# Antibody substitutions against a Leptospirillum NIL domain-containing protein

The target is a NIL domain-containing protein from Leptospirillum.

Target sequence: MAQLRIHLTFPEDRVRDPIIYEISKNFQVIPNIRRADVSDKTGWMELELVGDLSEIESTIDWLRKKGVHVDPLEKSILEG

Starting antibody Fv, numbered sequentially along each chain: VH: EVQLVESGGGLVQPGGSLRLSCAASGFTFSEDNSSWVRQAPGKGLEWVATINKDGSKKYYLDSVKGRFTISRDSSKNTLYLQMNSLRAEDTAVYYCAPDDDVAFEYWGQGTLVTVSS VL: DIQMTQSPSSLSASVGDRVTITCKASQNINLYLAWYQQKPGKAPKTLIYLAKIPETGVPSRFSGSGSGTDFTLTISSLQPEDFATYFCLQVKNIPYTFGQGTKVEIK

Every structure and outcome here is computed, and none comes from a binding measurement.

## Heavy E105D

Problem: Would the heavy E105D mutant be predicted to bind less well than the baseline, our best design so far and for now the starting antibody?

Solution: No, it is predicted to bind better. In CDR-H3, heavy E105 only grazes target K65, whereas D105 forms a salt bridge with it. Both are acidic, so the shorter side chain probably places its charge more suitably. This mutant becomes the baseline.

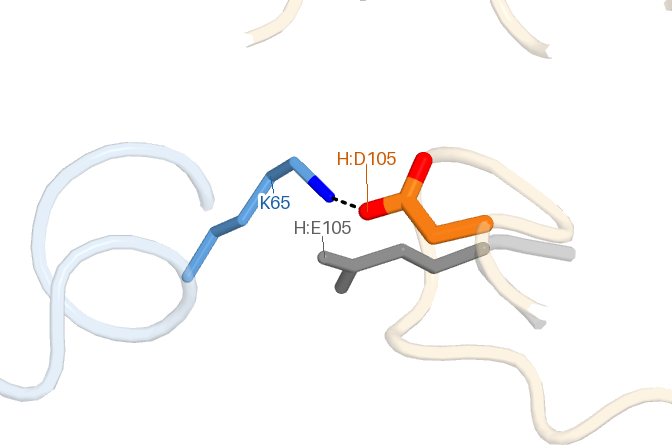
Heavy E105D beside target K65, with the old side chain gray, the new one orange and target residues blue. The close-ups each come from a single predicted structure, whose polar contacts are dashed; a bond that most other predictions lack is treated as absent in the text.

## Light L50S

Problem: Tighter or looser predicted binding after light L50S?

Solution: Much looser. Light L50, in CDR-L2, rests against target F27 and W62, while the serine mutant has no reliable pose. A small polar side chain presumably cannot cover these aromatic rings as leucine does. We keep L50.

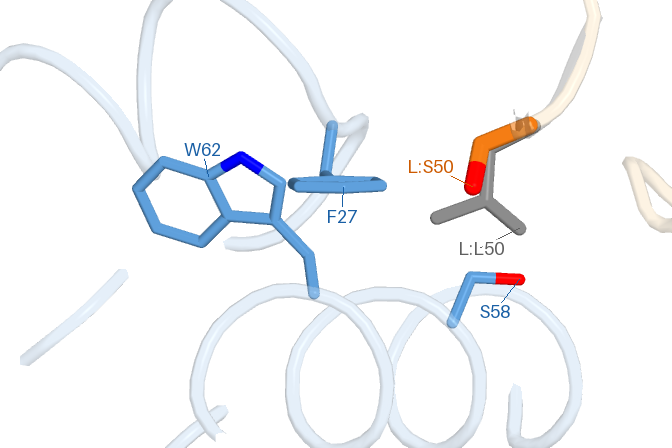
Light L50S overlaid on the baseline pose, with target F27, S58 and W62.

## Light Y32F

Problem: Is modelled binding impaired by light Y32F?

Solution: Yes, severely. Light Y32, in CDR-L1, both packs against target D61 and hydrogen-bonds to it. Phenylalanine keeps the ring but lacks the hydroxyl, and the mutant cannot be placed with confidence. That points to the hydrogen bond as important, and Y32 stays.

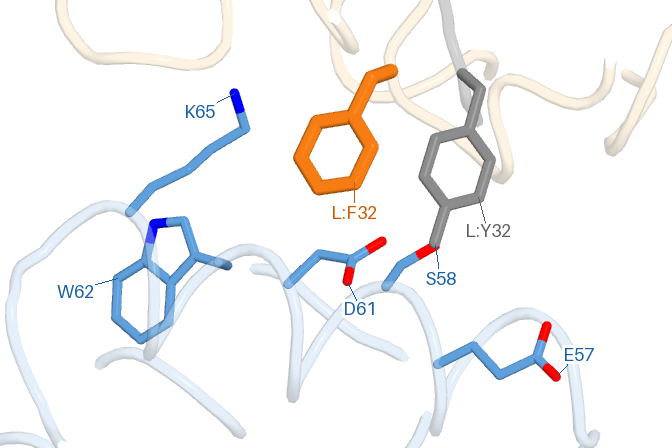
Light Y32F near target S58, D61 and W62.

## Light L31I

Problem: Would the light L31I mutant be expected to bind less well than the baseline?

Solution: Yes, far less well in the prediction. Light L31, in CDR-L1, lies against target F27, and with isoleucine the pose becomes uncertain. The two residues are isomers, but isoleucine branches closer to the backbone, which may fit poorly here. The substitution is dropped.

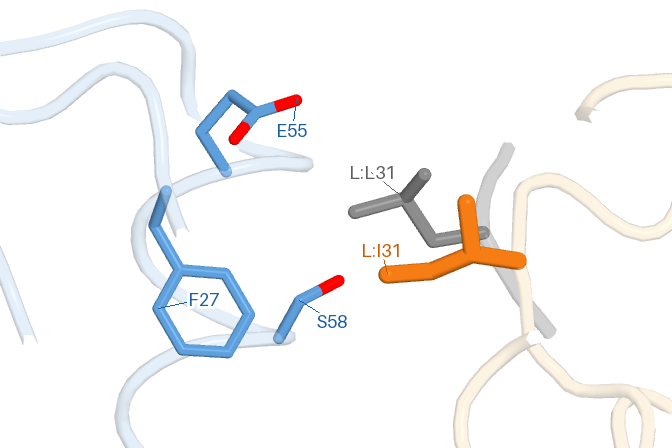
Light L31I with target F27, E55 and S58.

## Light Y49E

Problem: Is predicted binding tighter or looser with light Y49E?

Solution: Looser by a wide margin. Light Y49 is a framework residue, yet it packs against target W62 and K65. Glutamate might in principle pair with the lysine, but no dependable pose emerges. The added charge apparently cannot make up for the lost ring, so we retain Y49.

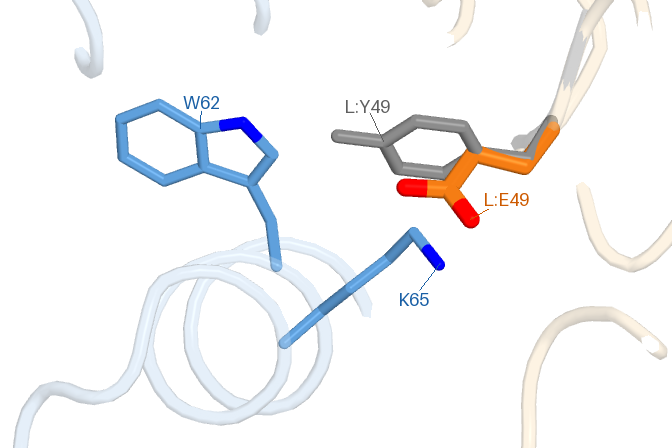
Light Y49E superimposed on the baseline pose, beside target W62 and K65.

## Light Y49L

Problem: Does light Y49L impair predicted binding?

Solution: Yes, greatly. Leucine offers a nonpolar surface in place of the tyrosine that meets target W62 and K65, but the complex is no longer confidently modelled. Hydrophobicity alone seems insufficient, and the ring's flat shape or its hydroxyl may be needed. The baseline stands.

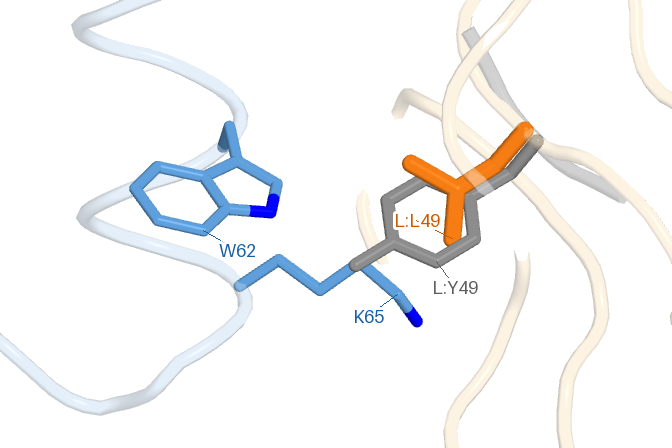
Light Y49L next to target W62 and K65.

## Heavy D105L

Problem: Would heavy D105L leave the antibody binding less well in the model?

Solution: Yes, the modelled binding is much weaker. Leucine resembles aspartate in outline but has no charge with which to continue the salt bridge to target K65, and the mutant finds no convincing pose. Charge is probably what counts in this CDR-H3 contact. We keep D105.

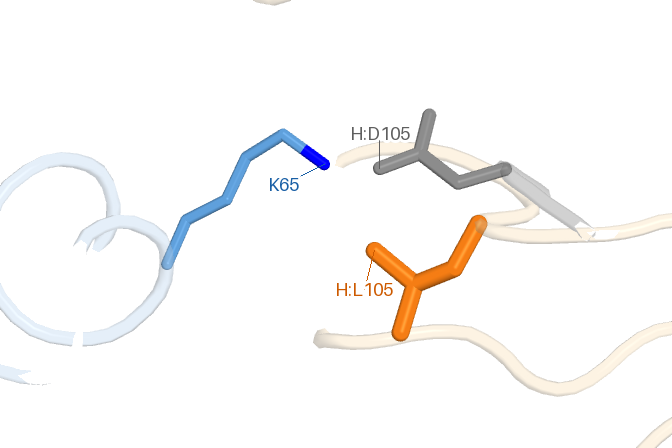
Heavy D105L laid over the baseline pose, with target K65.

## Light Y32S

Problem: Should we expect tighter or looser binding after light Y32S?

Solution: Looser, the prediction says. Light Y32 packs on and hydrogen-bonds to target D61, whereas S32 makes no lasting target contact. Heavy D100 also loses its packing against target K65. Serine has a hydroxyl but probably cannot reach far enough to use it. The contacts do not explain why it costs less than phenylalanine. Y32 remains.

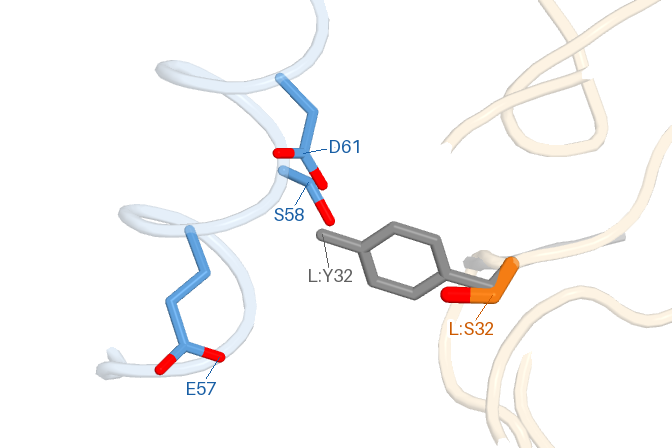
Light Y32S with target E57, S58 and D61.

## Heavy V102A

Problem: Is computed binding impaired by heavy V102A?

Solution: Yes, heavily. Heavy V102, in CDR-H3, packs against target K65, and trimming it to alanine leaves no trustworthy pose. Lysine has a long hydrocarbon stem beneath its charge, and valine's two methyl groups plausibly help cover it. V102 is retained.

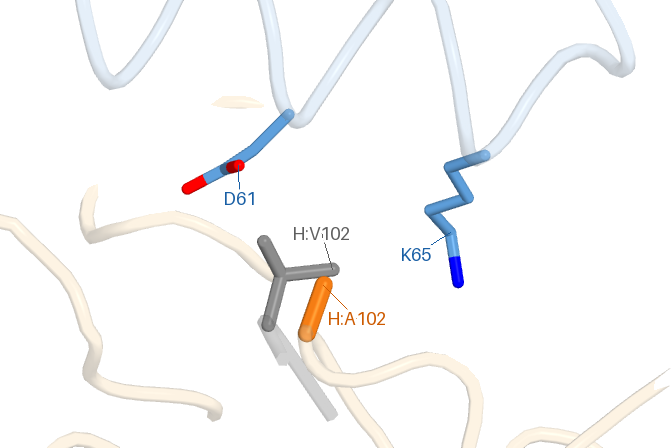
Heavy V102A near target D61 and K65.

## Light I94P

Problem: Would the light I94P mutant be predicted to bind less well than the baseline?

Solution: No, its predicted binding is better. Neither isoleucine nor proline at this CDR-L3 position touches the target consistently, so contacts do not explain the gain. Proline restricts the backbone and might steady the loop, though that is conjecture. The baseline now carries heavy E105D + light I94P.

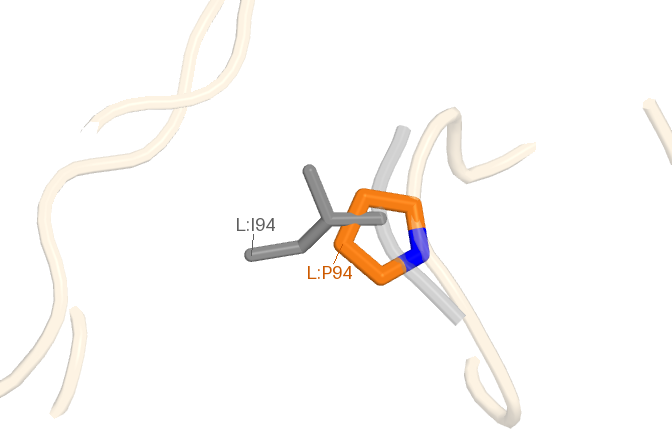
Light I94P, with no target residue close enough to be drawn.

## Heavy D100R

Problem: Tighter or looser modelled binding after heavy D100R?

Solution: Far looser. Heavy D100, in CDR-H3, forms a salt bridge with target K65, and the arginine mutant cannot be docked reliably. Reversing the charge likely turns attraction into repulsion while also adding bulk. We keep D100.

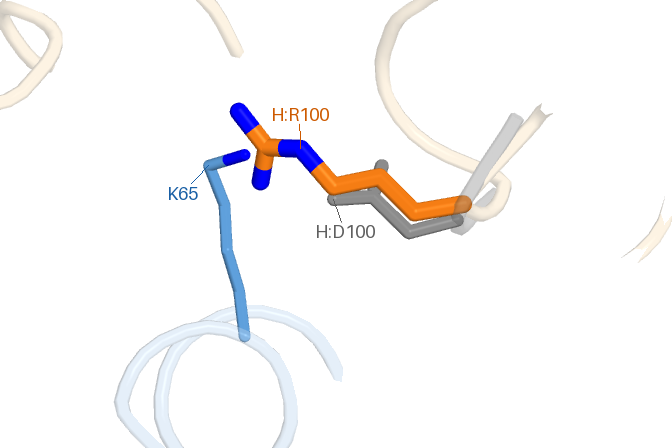
Heavy D100R overlaid on the baseline pose, beside target K65.

## Light Y32M

Problem: Is predicted binding impaired by light Y32M?

Solution: Yes, sharply. Methionine only brushes target D61, where tyrosine both packs and hydrogen-bonds. Taken with phenylalanine and serine, this suggests that light position 32 needs a hydrogen-bond donor held out on a long, rigid side chain. Y32 stays.

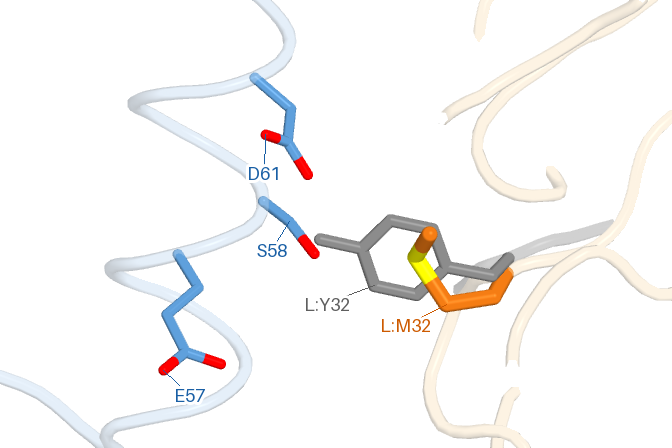
Light Y32M near target E57, S58 and D61.

## Light Y49L on the current baseline

Problem: With light P94 now present, would light Y49L be expected to bind less well than the baseline?

Solution: Yes, predicted binding is again far weaker. Tyrosine's packing against target W62 and K65 gives way to an uncertain pose, as before. The change in CDR-L3 evidently does not ease the reliance on Y49, which we retain.

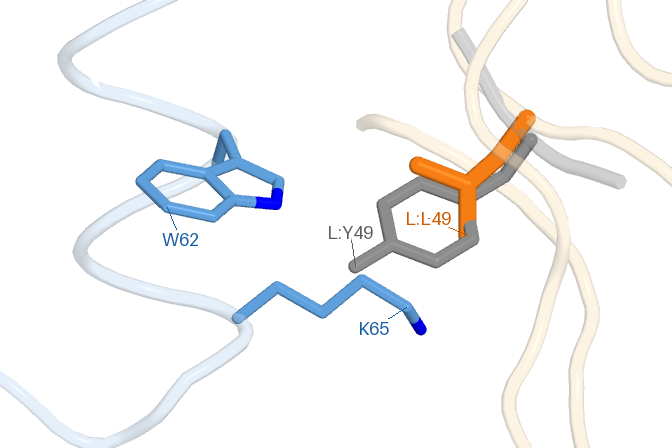
Light Y49L with target W62 and K65.

## Light I53V

Problem: Does the model give tighter or looser binding after light I53V?

Solution: Looser. Light I53, in CDR-L2, packs against target N26, F27 and W62. Valine, one carbon smaller, still meets N26 and W62 but misses F27. That lost nonpolar contact is the likely cost, and I53 stays.

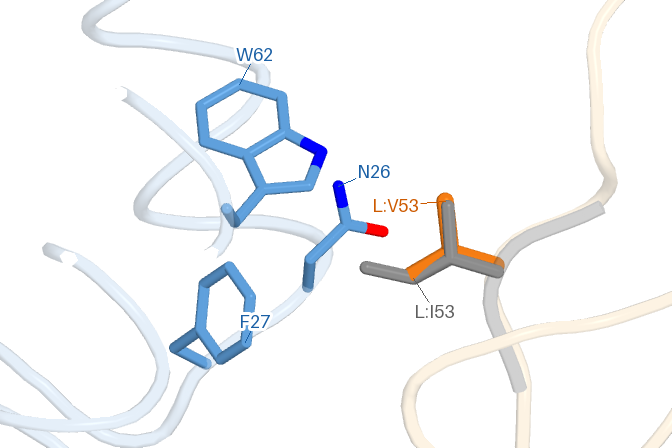
Light I53V among target N26, F27 and W62.

## Heavy D105Y

Problem: Is expected binding impaired by heavy D105Y?

Solution: Yes, the predicted loss is large. The salt bridge from heavy D105 to target K65 is replaced by a glancing touch from tyrosine. Although a tyrosine suits that same lysine from light position 49, this position seems to need a well-placed negative charge. The baseline is unchanged.

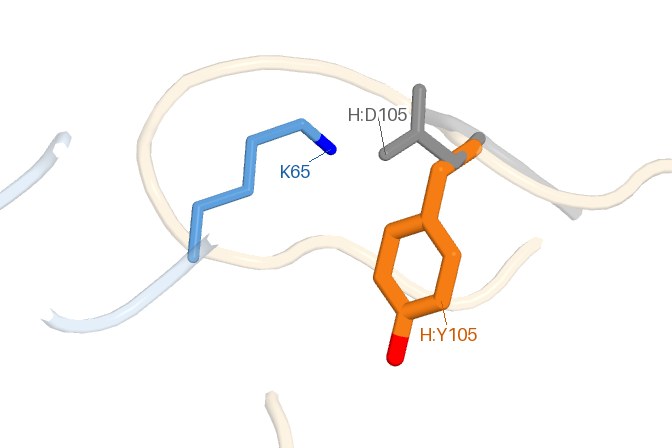
Heavy D105Y beside target K65.

## Light Y49D

Problem: Would the light Y49D mutant bind less well than the baseline, according to the prediction?

Solution: Yes, it is predicted to bind much less well. Aspartate removes the ring that lies against target W62 and K65, and no reliable pose remains. As with glutamate and leucine, the likely trouble is the loss of tyrosine's broad packing surface. We keep Y49.

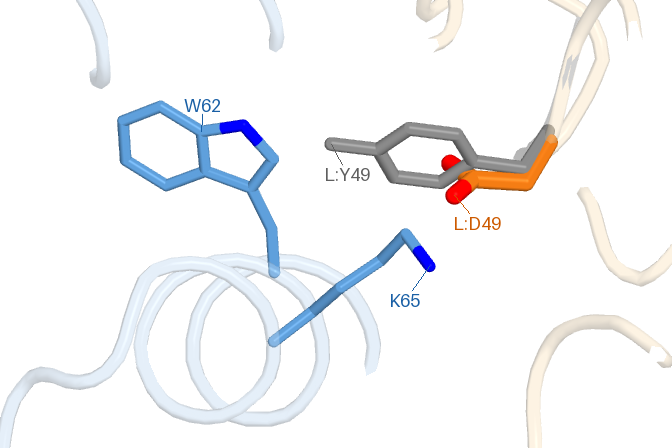
Light Y49D superimposed on the baseline pose, with target W62 and K65.

## Light I53W

Problem: Tighter or looser computed binding after light I53W?

Solution: Considerably looser. Isoleucine fits against target N26, F27 and W62, but the tryptophan mutant cannot be confidently positioned. Its double ring is probably too bulky. Since valine also loses ground, this site appears to have a narrow size preference, and I53 remains.

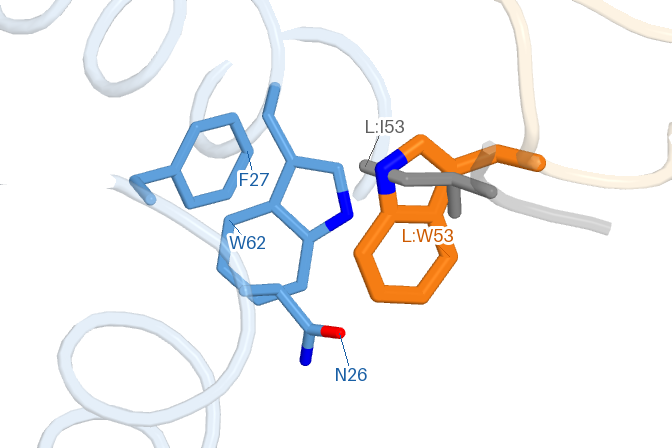
Light I53W with target N26, F27 and W62.

## Light L31R

Problem: Is predicted binding impaired by light L31R?

Solution: Not at all; the prediction improves. Light L31 packs against target F27. Arginine preserves that contact and adds a hydrogen bond to the backbone of target N26 and a salt bridge with target E55. Elsewhere, light Y49 gains a hydrogen bond to target W62, while light K52 loses its packing and backbone hydrogen bond with target N26.

Unlike isoleucine, arginine has a long, flexible stem, which plausibly lets it lie along the ring while its charged tip reaches polar partners. This mutant becomes the baseline.

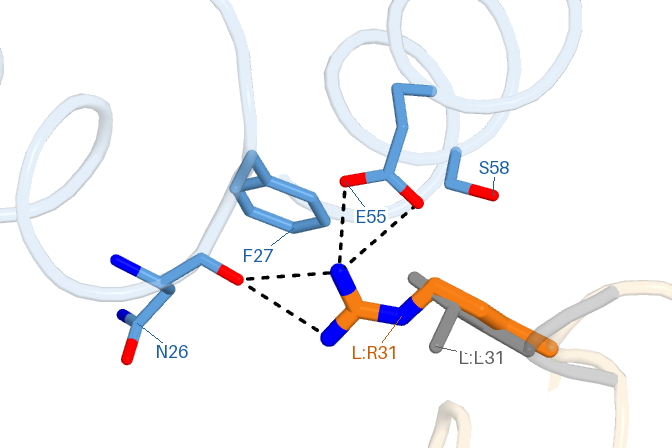
Light L31R with target N26, F27 and E55.

## What this target wants from a binder

The best design overall combines heavy E105D + light I94P + light L31R. It is predicted to bind far better than the starting antibody, with moderate confidence in the modelled interface.

Final sequence: VH: EVQLVESGGGLVQPGGSLRLSCAASGFTFSEDNSSWVRQAPGKGLEWVATINKDGSKKYYLDSVKGRFTISRDSSKNTLYLQMNSLRAEDTAVYYCAPDDDVAFDYWGQGTLVTVSS VL: DIQMTQSPSSLSASVGDRVTITCKASQNINRYLAWYQQKPGKAPKTLIYLAKIPETGVPSRFSGSGSGTDFTLTISSLQPEDFATYFCLQVKNPPYTFGQGTKVEIK

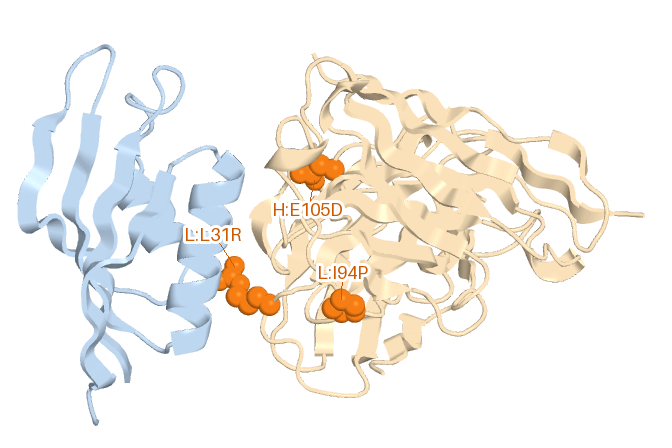
The whole final complex, with the target pale blue, the binder pale orange and side chains that differ from the start as orange spheres.

Around the target's helical K65, the predictions favor acids for the charge and nonpolar surface for the stem. Heavy D100, heavy D105 and light E55 form salt bridges with it, although light E55 is never varied. Heavy V102 and light Y49 pack against it. At heavy 105, aspartate is preferred to glutamate.

Against target F27 and W62, the predictions favor closely fitted hydrophobic side chains: leucine at light 50, isoleucine at light 53, and tyrosine at light 49 on the W62 side. Where packing meets polar partners, they favor residues that can serve both, namely light Y32 for target D61 and light R31 for target F27, N26 and E55. Proline at light 94 is also preferred, for reasons the contacts leave open.

The changes they disfavor are removing or reversing the heavy-chain charges facing target K65, replacing light Y32 or Y49, shrinking heavy V102 or light L50, and resizing light I53. Even similar-looking replacements deserve caution, since light Y32F and light L31I each bring a large predicted loss.